The target is the putative N-acetyltransferase YsnE from Alphaproteobacteria; the sequence shown may be one domain of it.

Target sequence: MITIETLTEPTPGFADLVETHTTFCDGTAPPESCHRLPISALFTPDLTVWTASENGTLYGMGAMKALSDTEGEIKSMHTRAAARGKGIARILLETIIQEARRRGYTGLWLETGVHPDFAAARALYTAFGFTETGPFGSYTRDPHSVFMTLDLTADSKAKAHT

Starting binder, the first parent sequence: MKTQEEKDRERDRELAKIYGKLLREAVKRGDYEEYIEIAFDAYNRFKTPEAKMYALLLMLEGIERLQ

Every structure, contact and effect on binding described here was computed by a structure prediction model scoring the interface; none was measured in the laboratory.

The first step joined two edits, R24H/L56P. Arg24, in the binder's helix 1, packed against the target's Thr28 and Ala29, while Leu56, in helix 3, packed against the target's Leu7. The pair is predicted to destabilize the complex, and the parent sequence was kept. Neither new residue was placed reliably, so there are no new contacts to read. Proline fits poorly within a helix, which may have contributed, but the two edits cannot be separated.

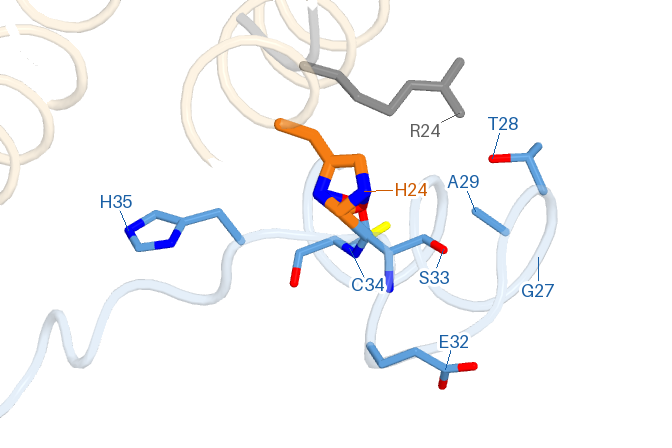
The R24H edit near the target's Thr28, Ala29 and Ser33, with the old side chain in gray, the new one in orange and the target's residues in blue. These views use one predicted model apiece and draw its polar contacts as dashes; some don't hold up in repeat predictions, and the text doesn't count them.

The next step made one edit at the same helix 3 position, L56H, again starting from the leucine that touched the target's Leu7. Predicted binding was reduced, so Leu56 stayed. His56 still reached Leu7, but elsewhere the salt bridge between the binder's Arg13 and the target's Glu19 was lost. A likely reason is that histidine is more polar than leucine and suits a greasy neighbor less well.

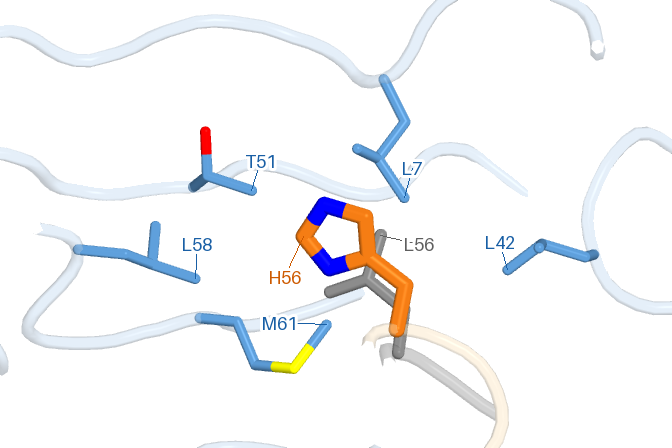
The L56H edit, drawn with the target's Leu7, Leu42 and Thr51.

I36P/N44L changed two residues of helix 2. Ile36 packed on the target's His78. Asn44 packed on the target's Thr57 and Leu58, and its side chain hydrogen-bonded to the backbone of Leu58. The pair is predicted to be harmful and was not carried forward. The model gave neither residue a dependable position. Leucine cannot make asparagine's side-chain hydrogen bond, which may explain part of the loss, though the proline could also be responsible.

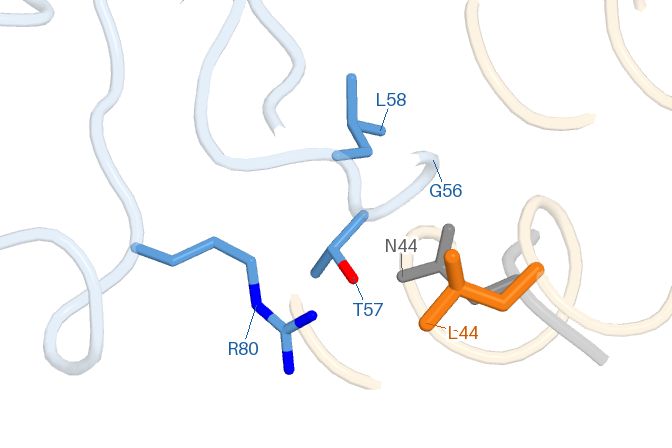
The N44L edit beside the target's Thr57 and Leu58.

In the following step, F40R/L60I, Phe40 of helix 2 was the broader contact: it packed on the target's Leu58, Tyr59, Gly60, His78 and Arg80. Leu60, in helix 3, packed on the target's Met61. Together the edits are predicted to destabilize the complex strongly, and the parent sequence did not change. No trustworthy placement emerged for either side chain. Putting a positive charge near the target's Arg80 probably hurt, but the effect of L60I remains unknown.

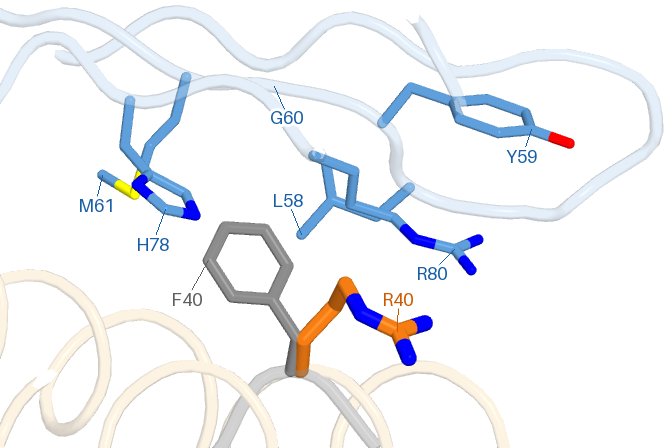
The F40R edit, with the target's Leu58, Tyr59, His78 and Arg80.

E37Q/Y54Q placed a glutamine in each of two helices. Glu37, in helix 2, formed a salt bridge with the target's Arg80; Tyr54, in helix 3, packed on the target's Thr20, His21 and Phe24. Predicted binding was reduced, and both original residues were retained. Gln37 kept a hydrogen bond to Arg80, and Gln54 held its neighbors while adding Ile39 and a hydrogen bond to His21. The contact count therefore does not explain the loss; the missing negative charge at position 37 is one possible cause.

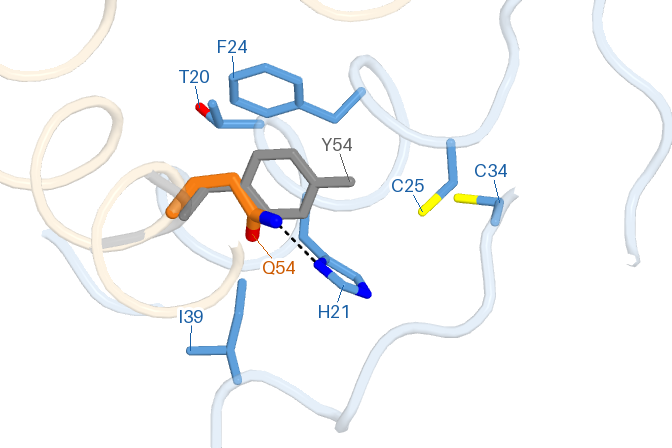
The Y54Q edit among the target's Thr20, His21, Phe24 and Ile39.

I63V trimmed a residue near the end of helix 3, where Ile63 packed on the target's Met61, Ser76 and His78. This edit is predicted to be harmless, with binding essentially unchanged, and the parent sequence kept its isoleucine. Val63 still touched Ser76 and His78 but no longer Met61. The two side chains are both hydrophobic and close in size, which probably accounts for the small effect.

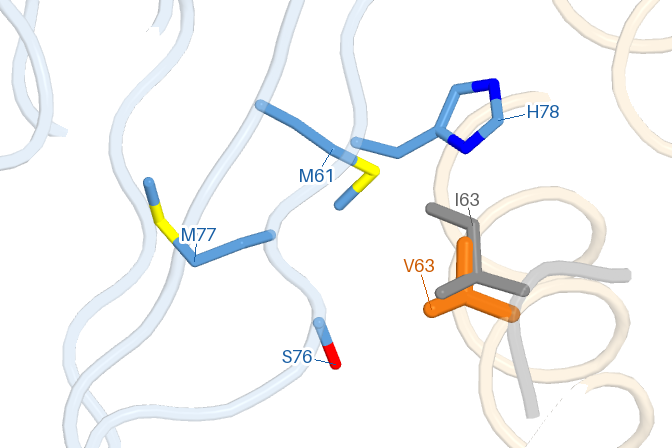
The I63V edit, shown with the target's Met61, Ser76 and His78.

Two helix 3 residues changed in Y54R/L60E. Tyr54 packed on the target's Thr20, His21 and Phe24, and Leu60 on the target's Met61. The outcome was a large predicted loss of binding, and neither edit was kept. Both new side chains lacked a reliable pose. Each edit put a charge where an uncharged side chain had packed, a likely source of trouble, although their shares cannot be divided.

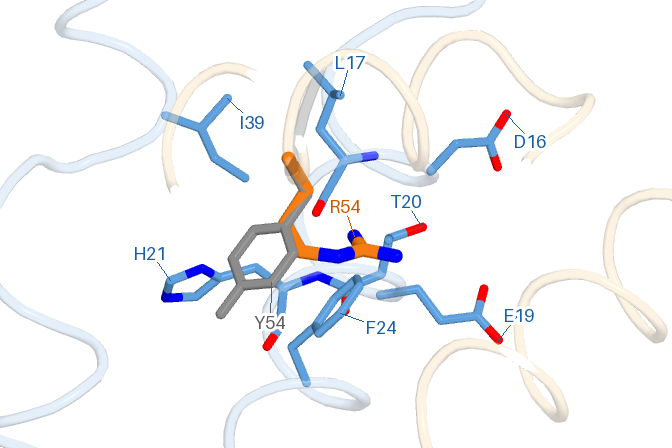
The Y54R edit, laid onto the parent's pose, near the target's Thr20, His21 and Phe24.

N44F/E50I returned to Asn44, with its packing on the target's Thr57 and Leu58 and its hydrogen bond to the Leu58 backbone. It also altered Glu50, in helix 3, which packed on the target's Asp16 and Leu17 despite sharing Asp16's negative charge. The pair is predicted to be harmful, and the parent sequence stood. Neither replacement could be positioned with confidence. Removing the like charge did not rescue the pair, perhaps because phenylalanine cannot replace asparagine's hydrogen bond.

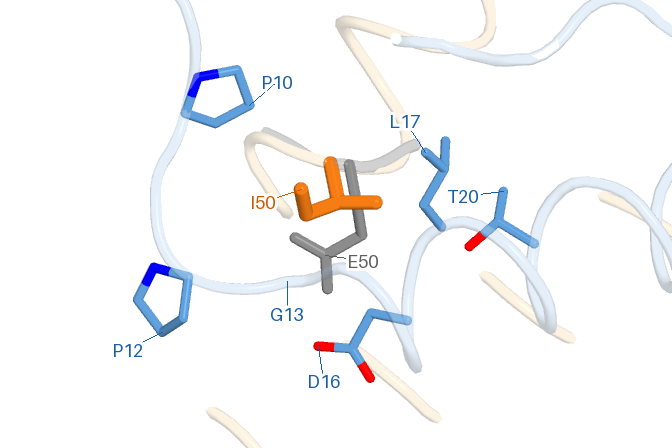
The E50I edit, with the target's Asp16 and Leu17 among the residues drawn.

F40K/P49L again replaced the phenylalanine that packed on the target's Leu58, Tyr59, Gly60, His78 and Arg80. Pro49, at the start of helix 3, had no steady target contact. Predicted binding was greatly reduced, and the edits were dropped. The model settled on no clear position for either residue. As with arginine, lysine would bring a positive charge close to the target's Arg80, a plausible but unisolated reason.

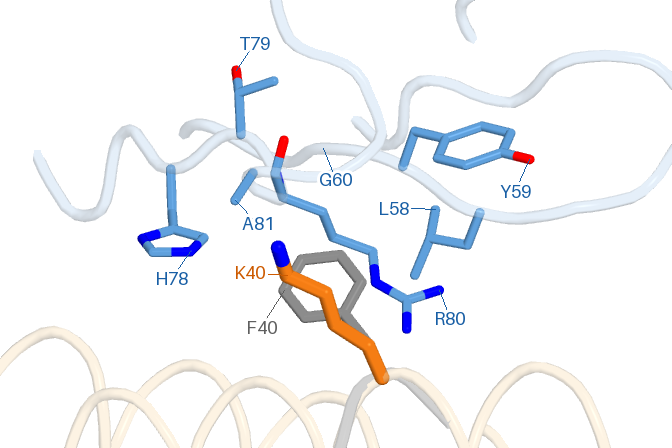
The F40K edit, laid onto the parent's pose, beside the target's Leu58, Tyr59, His78 and Arg80.

F40Y/M53Q kept an aromatic ring at position 40 and changed Met53, in helix 3, which packed on the target's Leu7, Pro10, Leu17, Leu42 and Phe43. Predicted binding was improved, and both edits entered the parent sequence. Tyr40 kept all of Phe40's contacts and added hydrogen bonds to His78, including its backbone. Gln53 packed on Pro10, Thr11, Phe14 and Phe43, and hydrogen-bonded to Thr11 and to the backbones of Glu9 and Thr11. These polar contacts may have helped, but the binder's pose also shifted, and the edits were not tested apart.

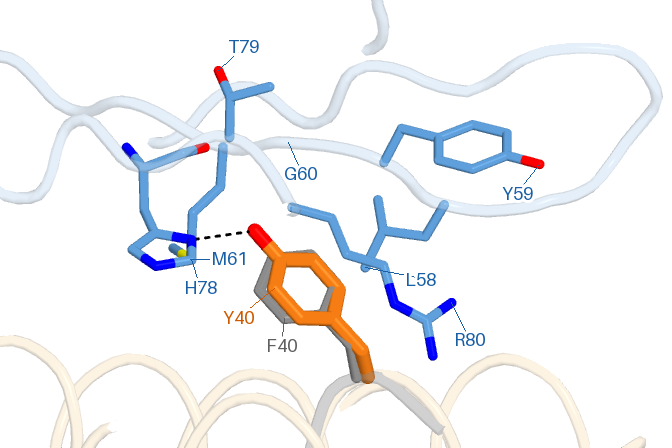
The F40Y edit, with the target's Leu58, Tyr59, His78 and Arg80.

D41G/Q53R then altered Asp41, in helix 2, which made only slight contact with the target's Arg80, and the new Gln53, with its hydrogen bonds to the target's Glu9 and Thr11. The pair is predicted to destabilize the complex severely, so the parent sequence was retained. Neither substitute had a dependable pose. The loss of glutamine's polar contacts is a possible reason, but this step alone cannot assign it.

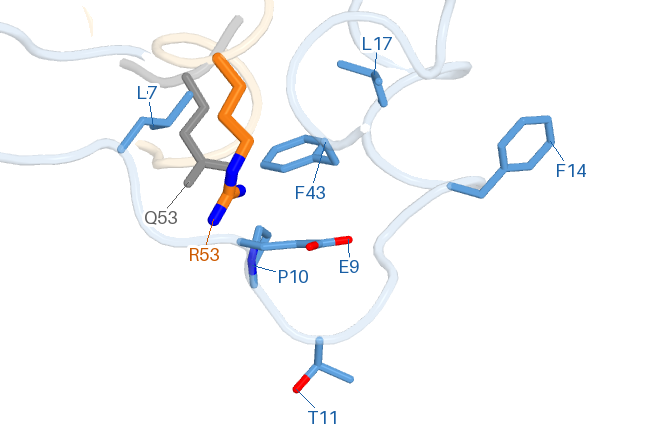
The Q53R edit near the target's Glu9, Pro10, Thr11 and Phe14.

Q53R was next made by itself, replacing the same hydrogen-bonding glutamine. On its own it is predicted to be very harmful, and Gln53 remained. The pose shifted, leaving Arg53 with only weak contact to the target's Leu7, Asp16 and Leu17. Arginine is larger and charged, and it probably could not take over glutamine's polar contacts. The edit is thus enough for a large predicted loss, whatever D41G does.

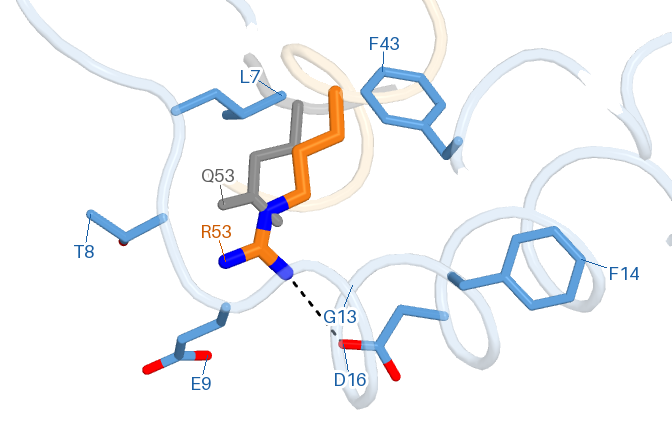
The Q53R edit made alone, with the target's Leu7, Glu9 and Asp16.

R24H/Y40K revisited two positions. In this parent sequence Arg24 packed on the target's Ser33, while Tyr40 packed on Leu58, Tyr59, Gly60, His78 and Arg80 and hydrogen-bonded to His78. Predicted binding fell sharply, and neither edit was adopted. His24 touched the target's Phe24, Thr28 and Ser33 and hydrogen-bonded to the Ser33 backbone, yet Lys40 kept only Arg80, whose charge it shares. That repulsion and the lost aromatic ring are likely contributors.

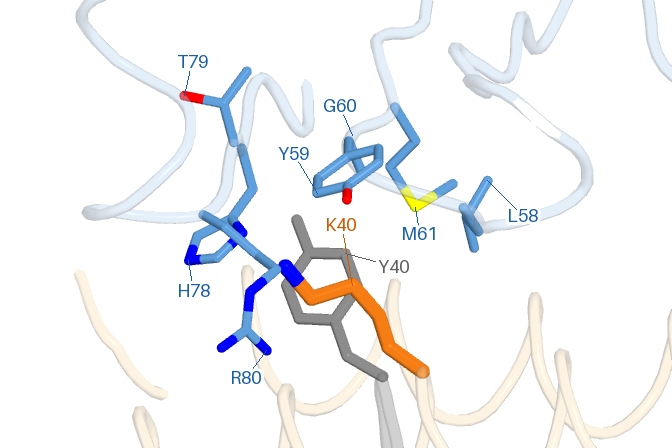
The Y40K edit, drawn with the target's Leu58, Tyr59, His78 and Arg80.

G20L gave a side chain to a helix 1 position where glycine had no steady target contact. By itself, the edit is predicted to stabilize the complex by a large margin, and Leu20 joined the parent sequence. It packed on the target's His21 and Phe24, while the binder's Leu60 gained contacts with the target's Leu42 and Met61. The added hydrophobic surface is the probable reason.

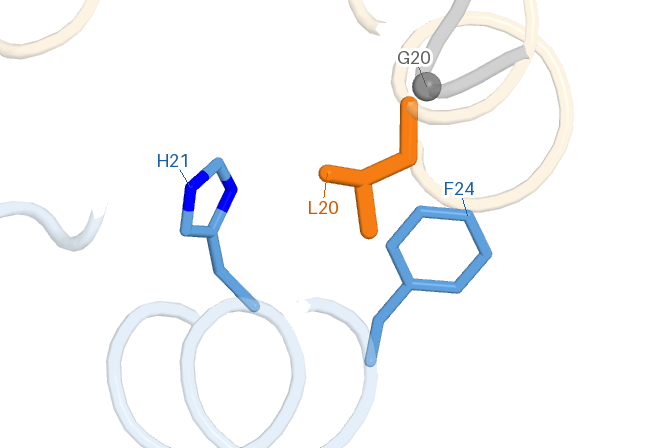
The G20L edit facing the target's His21 and Phe24.

Y40F/L57M removed the hydroxyl from Tyr40, which packed on five target residues and hydrogen-bonded to His78. It also replaced Leu57, in helix 3, which packed on the target's Phe14, Leu37, Pro38, Ala41 and Leu42. The pair is predicted to be helpful, and both edits were carried forward. Phe40 kept all five packing contacts without the hydrogen bonds, and Met57 touched Phe14, Val18, Leu37, Ile39 and Leu42. Both residues remain hydrophobic, which may suit these surfaces, but the gain cannot be assigned to either one.

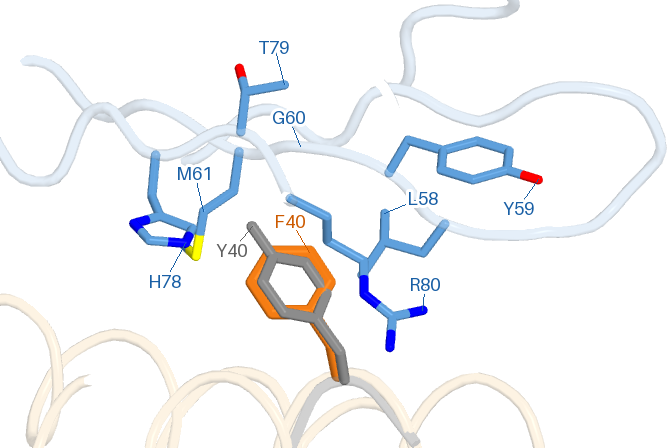
The Y40F edit, with the target's Leu58, Tyr59, His78 and Arg80.

N44M tested the helix 2 asparagine alone, against its packing on the target's Thr57 and Leu58 and its hydrogen bond to the Leu58 backbone. Predicted binding was much reduced, and Asn44 was kept. Met44 touched only Thr57. Methionine cannot supply asparagine's side-chain hydrogen bond, which probably explains much of the loss.

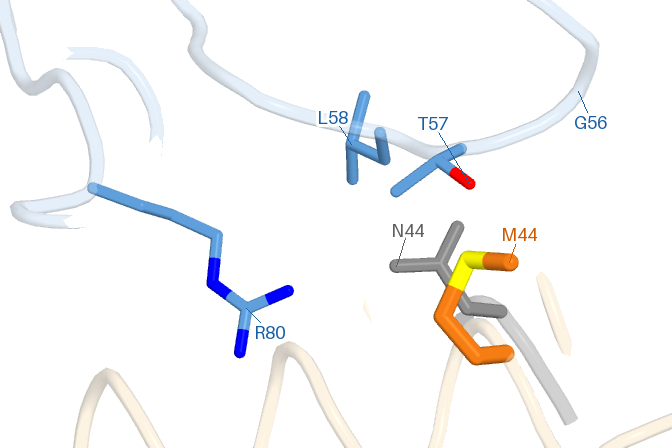
The N44M edit beside the target's Thr57 and Leu58.

M57F/R65M changed two helix 3 residues: Met57, with its contacts to Phe14, Val18, Leu37, Ile39 and Leu42, and Arg65, which packed on and hydrogen-bonded to the target's His35. The pair is predicted to destabilize the complex, and the parent sequence was unaltered. Phe57 gained His35 and Pro38 but lost Val18 and Leu42; Met65 packed on Arg36 instead of His35. The loss of Arg65's hydrogen bond may matter, as may the bulkier ring at position 57.

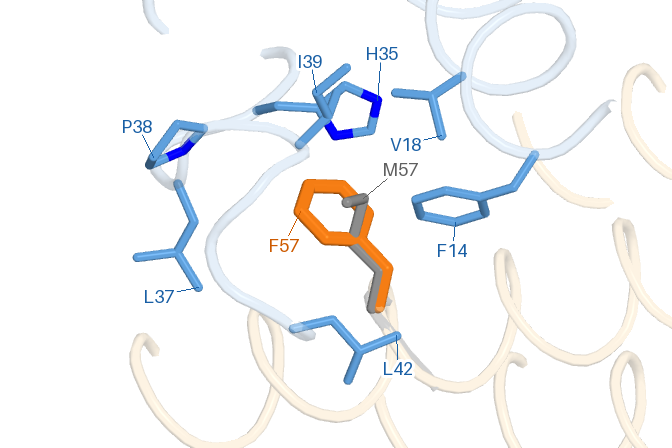
The M57F edit among the target's Phe14, Val18, Leu37 and Leu42.

Y43S/M59Y paired a helix 2 residue, Tyr43, which packed on the target's Leu58, with a helix 3 residue, Met59, which packed on the target's Leu58 and Met61. A large loss of predicted binding followed, and both edits were set aside. Neither new side chain was placed reliably. Serine is much smaller and more polar than tyrosine, so lost packing is a reasonable but unproven explanation.

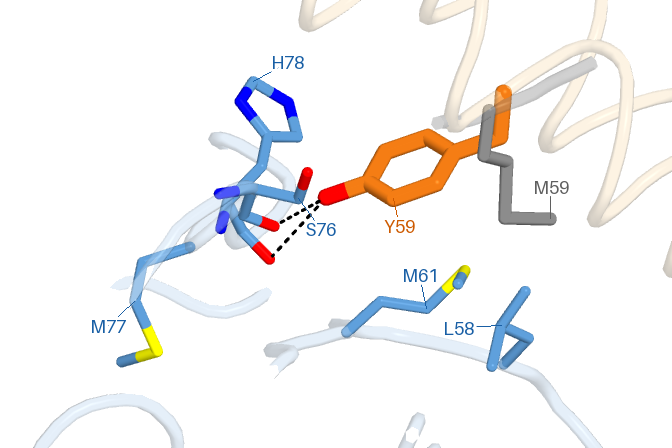
The M59Y edit, with the target's Leu58 and Met61.

Q53G stripped the side chain from Gln53, which packed on the target's Leu7, Pro10, Phe14 and Phe43 and hydrogen-bonded to Thr11 and to the backbones of Glu9 and Thr11. The single edit is predicted to be highly harmful, and glutamine stayed. Gly53 made only faint contact with Phe14 and Leu42. With no side chain, glycine cannot make glutamine's polar contacts, the likely reason for the loss.

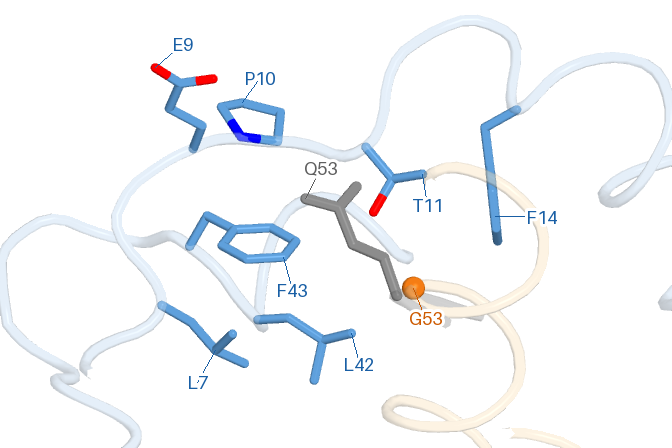
The Q53G edit near the target's Glu9, Thr11, Phe14 and Phe43.

The best design overall is therefore the parent sequence that came out of Y40F/L57M. It differs from the starting binder by G20L, M53Q and L57M, with position 40 back to phenylalanine, and its predicted binding is far better than the start's.

Final binder: MKTQEEKDRERDRELAKIYLKLLREAVKRGDYEEYIEIAFDAYNRFKTPEAKQYALMLMLEGIERLQ

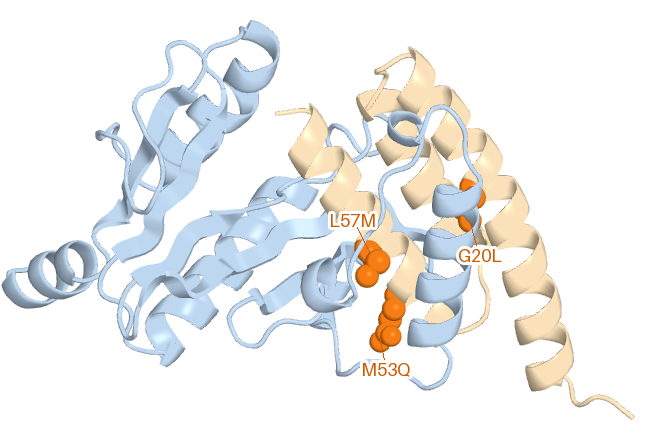
The whole final complex, with the target in pale blue, the binder in pale orange and the side chains that differ from the start as orange spheres.

For this target, the predictions favor a binder that matches greasy side chains to greasy patches and keeps a few well-placed polar ones. The clearest lessons come from edits made alone. Position 20 favors leucine over glycine, next to the target's His21 and Phe24. Position 53 favors glutamine, which hydrogen-bonds around Glu9 and Thr11; arginine and glycine were both much worse there. Position 44 favors asparagine, which bonds to the Leu58 backbone; methionine was much worse alone, and leucine and phenylalanine also failed, though in pairs. Position 56 favors leucine over histidine, while position 63 accepts isoleucine or valine.

Other lessons are less certain because edits came together. Position 40 appears to need an aromatic ring against Leu58, Tyr59 and His78. Lysine and arginine, close to the target's Arg80, appeared only in pairs with large predicted losses, and the choice between phenylalanine and tyrosine is unresolved. Position 57 seems to suit leucine or methionine in its hydrophobic pocket, with phenylalanine doubtful. Tyrosine at position 54 is the safer choice, since the pairs that replaced it with glutamine or arginine both lost predicted binding. What to avoid, on this evidence, is positive charge at position 40, greasy replacements for Asn44, and the loss of Gln53's side chain.